# Substitutions in a nanobody modelled against a cupin domain

Target, a cupin type-2 domain-containing protein from Chloroflexota: MVHCTLSPGSISQAVRHKSVEELWFIIQGSGQFWRKNANDSTIVKIAKGTSLNIPKNVDFQFRNDGNIELVAIIVTIPPWPGNNEAITSKGPWEVRNLQ

Starting binder, a nanobody (VHH): EVQLVESGGGLVQPGGSLRLSCTTSTSDSTFSDLGWYRQAPGKQRELVASIMNVVFKMYADSMKGRFTISRDNARNTVFLEMNNLTTEDTAVYYCNAGSYSSEDDDDDYWGQGTQVTVSS

Predicted starting complex, target first:
């Protein structure tokens, strides 16, 4: 189980995970979350109390639309294996790295 | 050849602090992902903290609030500030670097590790 933070105004790199599933629970902040499987693509608003899942090989991207850190508790199944798990994918937003 | 060099480990008393650093062997290498992992004797290697594109950070739940990861992109260096250390934090700490891939062809680099020992 991990605590994850995304800086205000930032947009994550779109990726898929090759071996893990994830369960997300948003505990702070607000933004948008994109997921895409084979033929379906969805964007949902996220805020404190939002929960969602990301199966392995599902493309996802998320963004912090607020002025505070977007904070999530994430459970990876199986446990996070290391930095070579994420494969770059193409999402609806350009990456934005704001600190 | 890319090499990661950890430093900053050592012996510290419980409640103490250390700052680990990890630098790549070349300033021209850019890694999207930098992280710290640790392995205690008789245990499997575990995530401590990871930072992705300077804006996305992950912390193992047990380290949240005590440890802080940061990076200096200009120097290709990642840091781990460790506070309120306990004997349970005694381990070899490894730096890990990687880049996102559009395919299964990933770069995944590990340092040789730096020993952290917390004892009275």
């Amino acid at each position: 189980m991990v605590h994850c933070t995304l800086s205000p105004g930032s947009i994550s790199q779109a990726v898929r995970h090759k071996s893990v599933e994830e369960l997300w629970f948003i505990i702070q902040g607000s933004g948008q979350f994109w997921r895409k499987n084979a033929n379906d693509s969805t964007i949902v608003k996220i805020a404190k109390g939002t929960s969602l899942n990301i199966p392995k090989n599902v493309d996802f991207q998320f963004r912090n639309d607020g002025n505070i850190e977007l904070v999530a508790i994430i459970v990876t199944i199986p446990p996070w294996p290391g930095n070579n798990e994420a494969i770059t994918s193409k999402g609806p937003w350009e990456v934005r790295n704001l600190q | 050849e890319v090499q990661l060099v950890e430093s900053g480990g050592g012996l510290v008393q419980p409640g103490g602090s250390l700052r680990l650093s990890c630098t790549t062997s070349t300033s021209d290498s850019t890694f999207s992902d930098l992280g710290w992992y640790r392995q205690a004797p008789g245990k499997q290697r575990e995530l401590v903290a990871s930072i992705m594109n300077v804006v996305f950070k992950m912390y193992a739940d047990s380290m949240k609030g005590r440890f802080t990861i940061s990076r200096d992109n200009a120097r290709n260096t990642v840091f781990l500030e460790m506070n309120n250390l306990t004997t349970e934090d005694t381990a070899v700490y490894y730096c890990n670097a990687g880049s996102y891939s559009s395919e299964d062809d990933d770069d995944d680099y590990w340092g040789q590790g730096t020993q952290v020992t917390v004892s009275s």

The site had two main parts. The binder's CDR2 ran alongside the target's N-terminal strand, with binder V55, K57 and Y59 hydrogen-bonding backbone to backbone with target S7, T5 and H3. Binder D33, S50 and N96 gathered around helical target N83, while CDR3 extended to target T88. Residues are numbered sequentially along each chain, without an antibody numbering scheme.

All structures and binding effects here were computed, not measured in a laboratory. Substitutions always refer to the binder, and each design was built on and compared with the best so far, called the reference.

## Design 1: G35N + M58K + N96F + E103R

Predicted binding showed a large loss relative to the starting reference. No reliable pose emerged. Binder M58 had packed against target C4 and W80, and binder N96 had hydrogen-bonded to target N83. Lysine brought charge to a hydrophobic contact and phenylalanine removed a polar side chain, so either may have contributed.

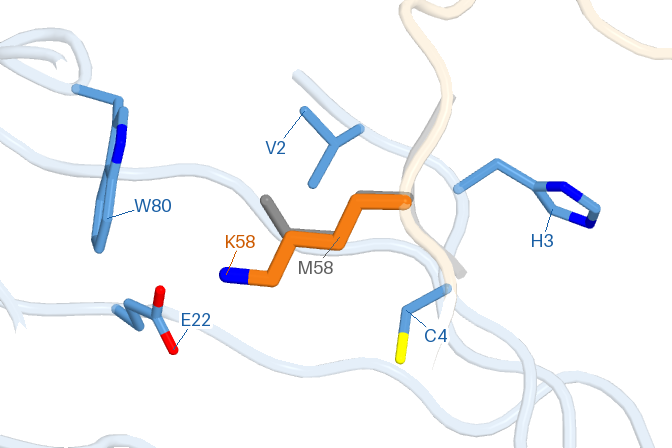
Binder M58K near target C4 and W80, with the old side chain gray, the new one orange and target residues blue. Dashes in these pictures mark polar contacts in a single prediction; only those that persist from model to model count as bonds in the text.

## Design 2: V54D + S101Y

This binder was a stronger predicted hit and became the reference. In CDR2, binder D54 replaced valine's packing against target Q99 with a hydrogen bond from its backbone. In CDR3, binder Y101 only grazed target T88, where serine had made a backbone bond. These contacts did not clearly explain the gain.

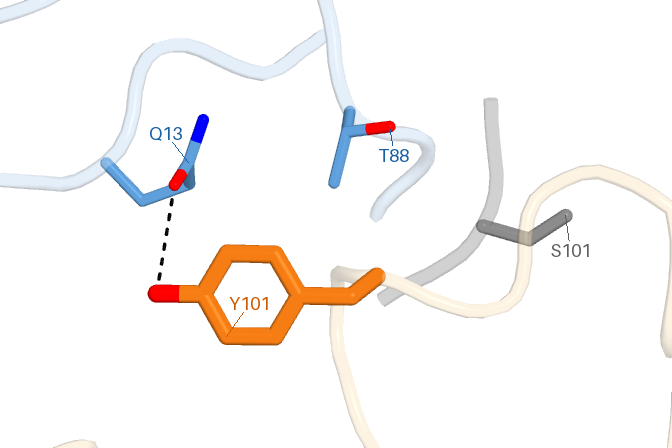
Binder S101Y with target Q13 and T88.

## Design 3: S50L + F56L + K57M + D108N

With these substitutions, predicted recognition of the target deteriorated. Binder L50 lacked the hydroxyl that had bonded to target N83, and binder L56 lost phenylalanine's contact with target T5. Binder M57 kept its backbone bond to target T5, and binder N108 still lay against target N84. The missing hydroxyl was one plausible cause.

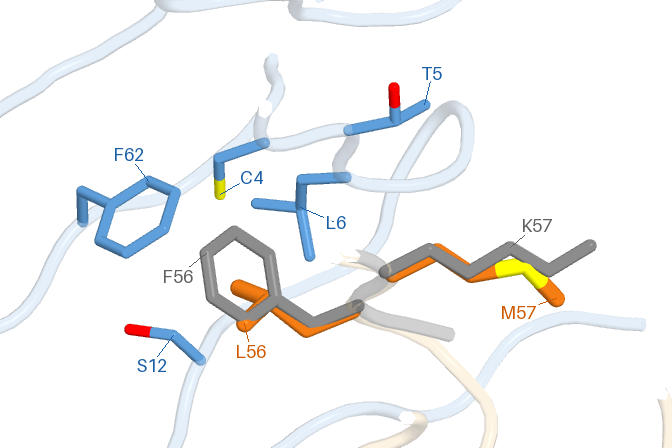
Binder F56L + K57M near target C4, T5, L6 and F62.

## Design 4: L34P + N96E + E103F + D107T

This variant was predicted to bind far less tightly than the reference. Binder E96 kept only a bond to the backbone of target N83, out of the network asparagine had made. An amide both donates and accepts hydrogen bonds, whereas a carboxylate only accepts. Binder F103 lost contact with target I87, and proline at binder 34 may also have strained CDR1.

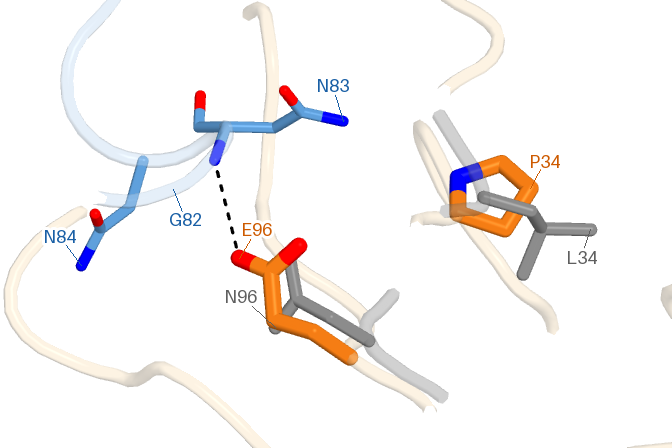
Binder N96E + L34P near target G82, N83 and N84.

## Design 5: G98A + D106P

Modelled binding was on a par with the reference, which was retained. Binder A98 settled against target N83 and binder P106 against target N84, both previously marginal contacts. Meanwhile binder Y100 lost its packing on target V15 and A86, perhaps cancelling any benefit.

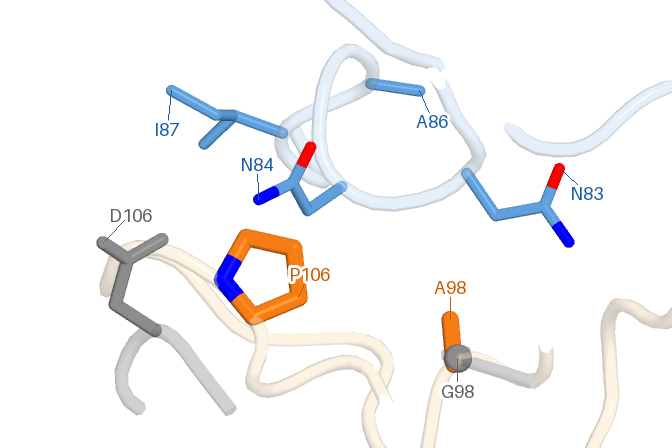
Binder D106P + G98A near target N83 and N84, with the old binder superposed on the new pose.

## Design 6: G98A + S102L + D104E + D106P

This combination was a stronger predicted hit and became the reference. Binder L102 packed against target T88 and S89, where serine had made no steady contact, while binder E104 merely brushed target I87. New hydrogen bonds joined binder Y37, E103 and D108 to target N83, T88 and N84, respectively.

Since G98A + D106P alone had been neutral, adding S102L + D104E made the difference. Leucine's larger nonpolar surface was the likelier contributor, although it was never isolated.

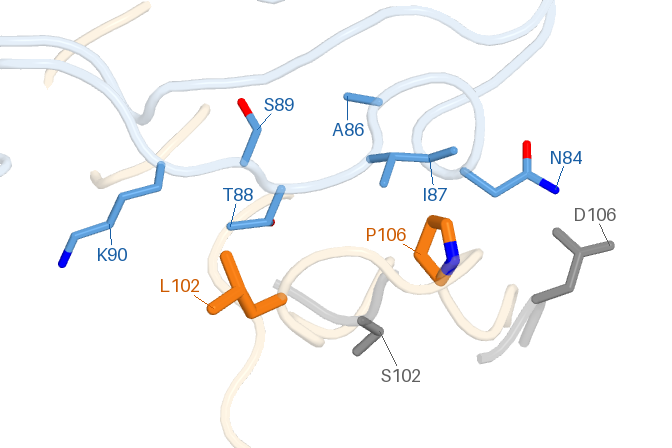
Binder S102L + D106P near target N84, T88 and S89, with the old binder superposed on the new pose.

## Design 7: V55Q + K57A

Once these substitutions were made, predicted recognition deteriorated sharply. Both CDR2 positions kept their backbone bonds, but binder Q55 lost valine's packing against target L6, S7 and N97. Backbone pairing alone was apparently insufficient. Valine also favors strand geometry more than glutamine does, though the loss of the binder's K57 side chain could have mattered too.

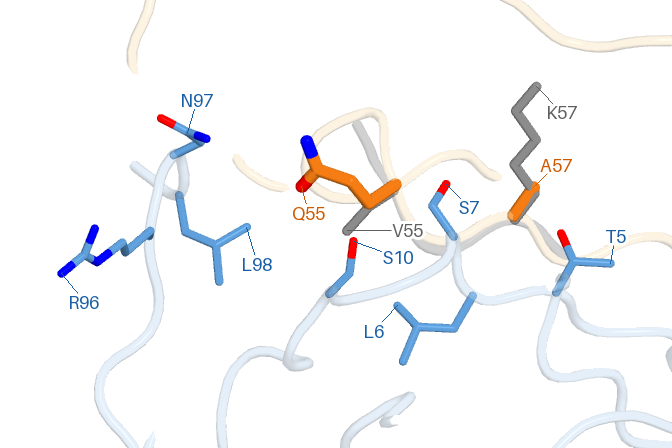
Binder V55Q + K57A near target T5, L6, S7, S10 and N97.

## Design 8: V55I + F56D + K57Q + P106K

The model had this variant binding far less tightly than the reference. It produced no dependable pose. Binder F56 had rested against target C4, T5, L6 and F62, a largely hydrophobic patch where burying aspartate would probably be costly. The other substitutions prevented a firm attribution.

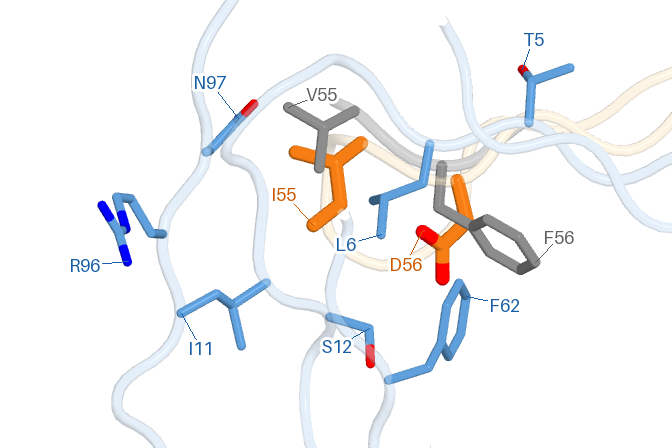
Binder V55I + F56D near target T5, L6, F62 and N97.

## Design 9: N53R + P106N

Predicted binding showed a loss relative to the reference. Binder R53 gained a hydrogen bond to target Q13, and binder N106 traded packing on target N84 for a bond to the backbone of target A86. However, binder Y37 and D108 lost bonds to target N83 and N84, and binder Y100 left target Q13. The new polar contacts seemed to come at the expense of established ones.

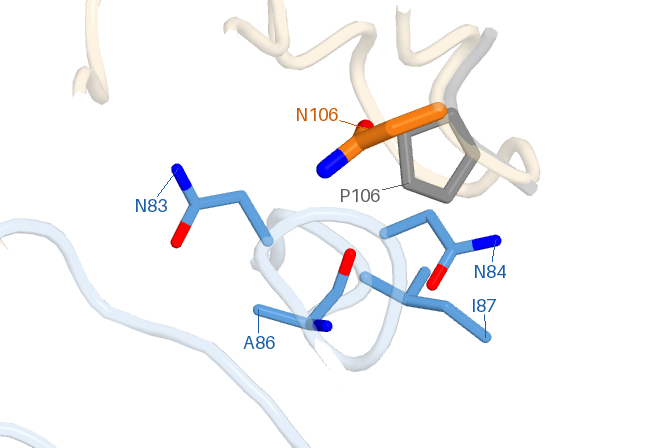
Binder P106N near target N84 and A86.

## Design 10: G35R + N96S

This binder was a much weaker predicted hit than the reference. No credible pose was found. Binder G35 had lain at the edge of target N83, where arginine might not fit, and serine at binder 96 may have been too short to reproduce asparagine's contacts with that same residue.

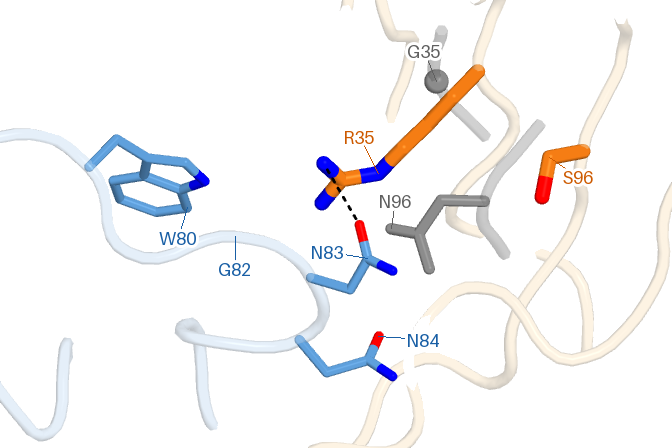
Binder G35R + N96S near target W80, G82 and N83.

## Design 11: L34M + F56V

With this pair, predicted recognition improved, and the design became the reference. Binder M34 remained marginal to target N83, while binder V56 kept only target F62 among phenylalanine's partners. The contacts therefore did not explain the gain. Valine's preference for strands might have helped, as might altered packing within the binder around M34.

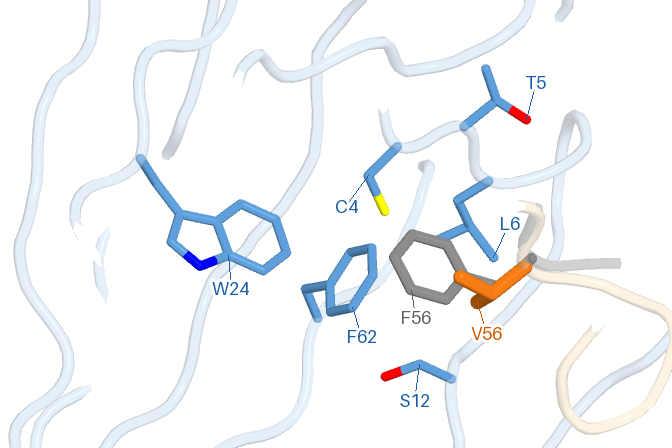
Binder F56V near target C4, T5, L6 and F62.

## Design 12: D33A + M52L

This variant was predicted to bind about as tightly as the reference, which stayed in place. Binder A33 largely withdrew from target N83, and binder 52 made no steady contact as either residue. Binder Y37 and S50 lost hydrogen bonds to target N83, while binder L102 gained packing on target K90. Those bonds were thus not indispensable in this setting.

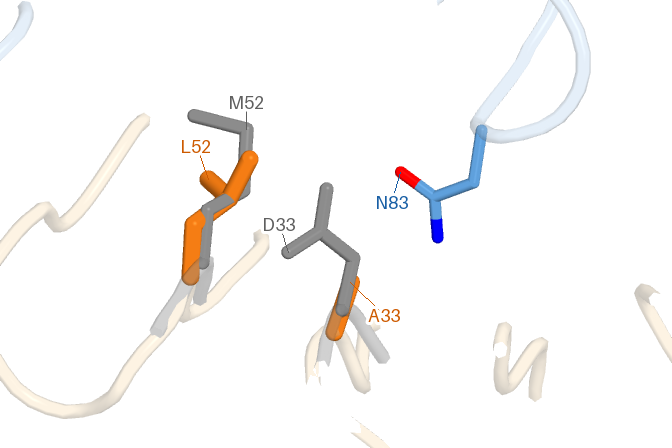
Binder D33A + M52L with target N83.

## Design 13: E103L + D105Q

Modelled binding fell below that of the reference. Binder E103 and D105 had formed salt bridges with target R16 and K18. Binder L103 kept the backbone bond to target T88, and binder Q105 still hydrogen-bonded to target K18, but both charge pairs were gone. Their loss probably outweighed any relief of repulsion between binder E103 and target D59.

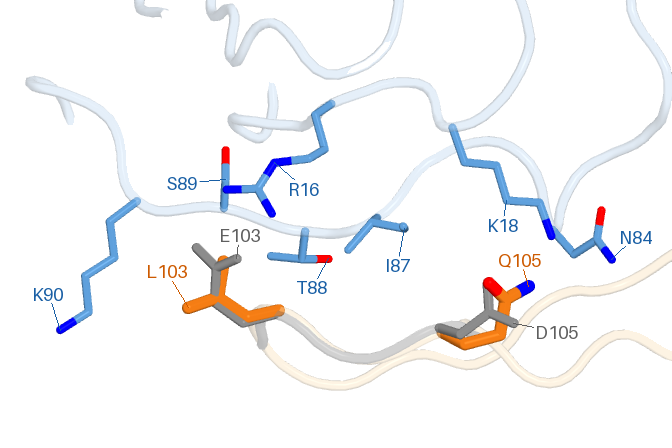
Binder E103L + D105Q near target R16, K18 and T88.

## Design 14: S50T + V55I + A98M + P106F

This binder was a weaker predicted hit than the reference. Binder I55 and F106 preserved their predecessors' contacts, but binder T50 and M98 both lost touch with target N83, and binder Y37 separated from target W80. Despite new backbone bonds elsewhere, the larger side chains appeared to fit poorly around target N83.

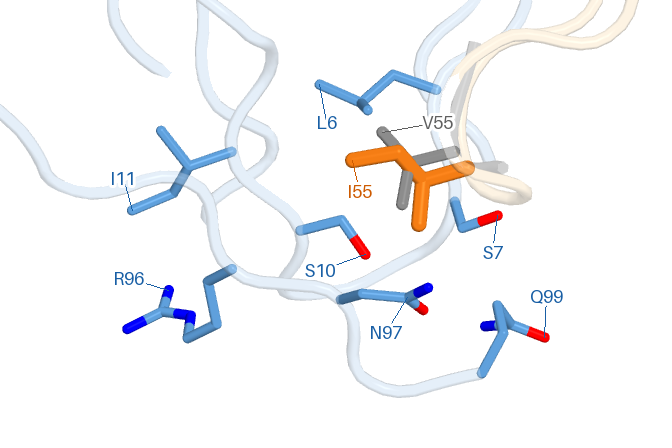
Binder V55I near target L6, S7, S10 and N97.

## Design 15: Y59L + E103W

Under these substitutions, predicted recognition deteriorated severely. The complex could not be modelled with confidence. Tryptophan could not replace the salt bridge from binder E103 to target R16, and leucine at binder 59 may have disturbed the strand pairing with target H3.

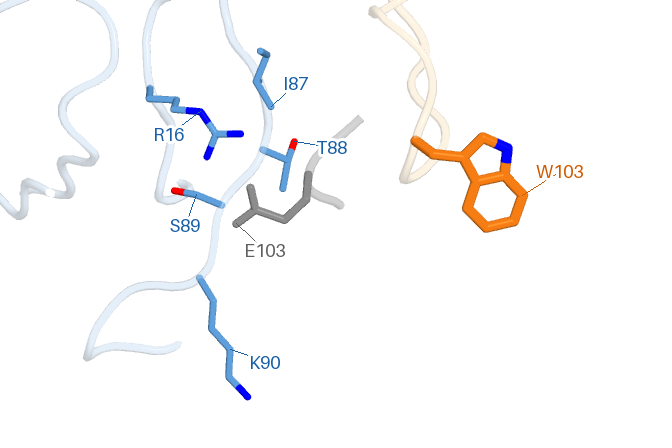
Binder E103W near target R16, T88 and S89, with the variant superposed on the earlier design's pose.

## Design 16: V55N + M58F + P106L + D108T

This variant was expected to bind far less tightly than the reference. Its pose was unresolved. The substitutions put a polar group beside target L6, a rigid ring where flexible methionine had met target C4 and W80, and new side chains against target N84. Any of these could have been responsible.

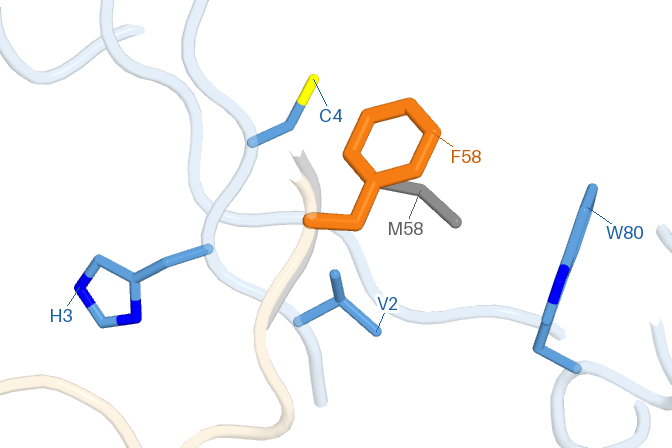
Binder M58F near target C4 and W80, with the variant superposed on the earlier design's pose.

## The best design

Design 11 was best overall, with a confidently modelled interface and far better predicted binding than the start. It carried L34M + V54D + F56V + G98A + S101Y + S102L + D104E + D106P.

Final binder: EVQLVESGGGLVQPGGSLRLSCTTSTSDSTFSDMGWYRQAPGKQRELVASIMNDVVKMYADSMKGRFTISRDNARNTVFLEMNNLTTEDTAVYYCNAASYYLEEDPDDYWGQGTQVTVSS

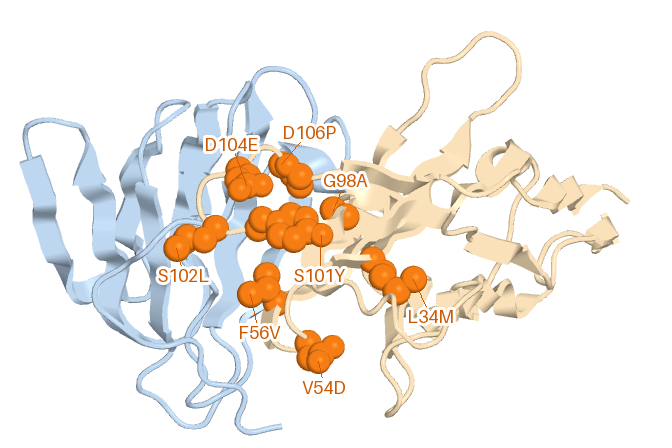
The final complex, with the target pale blue, the binder pale orange and side chains differing from the start as orange spheres.

## What the target wanted from a binder

Along the target's N-terminal strand, the predictions favored backbone pairing through binder 55, 57 and 59, supported by hydrophobic side chains: binder V55 against target L6, binder V56 against target F62, and binder M58 against target C4 and W80. Designs with polar or charged replacements at these hydrophobic positions all fared much worse.

Around target N83 and N84, they favored the hydrogen-bonding binder residues Y37, S50, N96 and D108, with compact G35, A98 and P106 nearby. Every design that replaced binder G35, S50 or N96 lost ground. Further along CDR3, they favored nonpolar binder L102 against target T88 and S89, and acidic binder E103 and D105 facing target R16 and K18.

Because substitutions always came in groups, these preferences remained inferences. The predictions argued most consistently against crowding target N83, placing charge on the hydrophobic CDR2 contacts, and removing the acids that paired with the target's basic residues.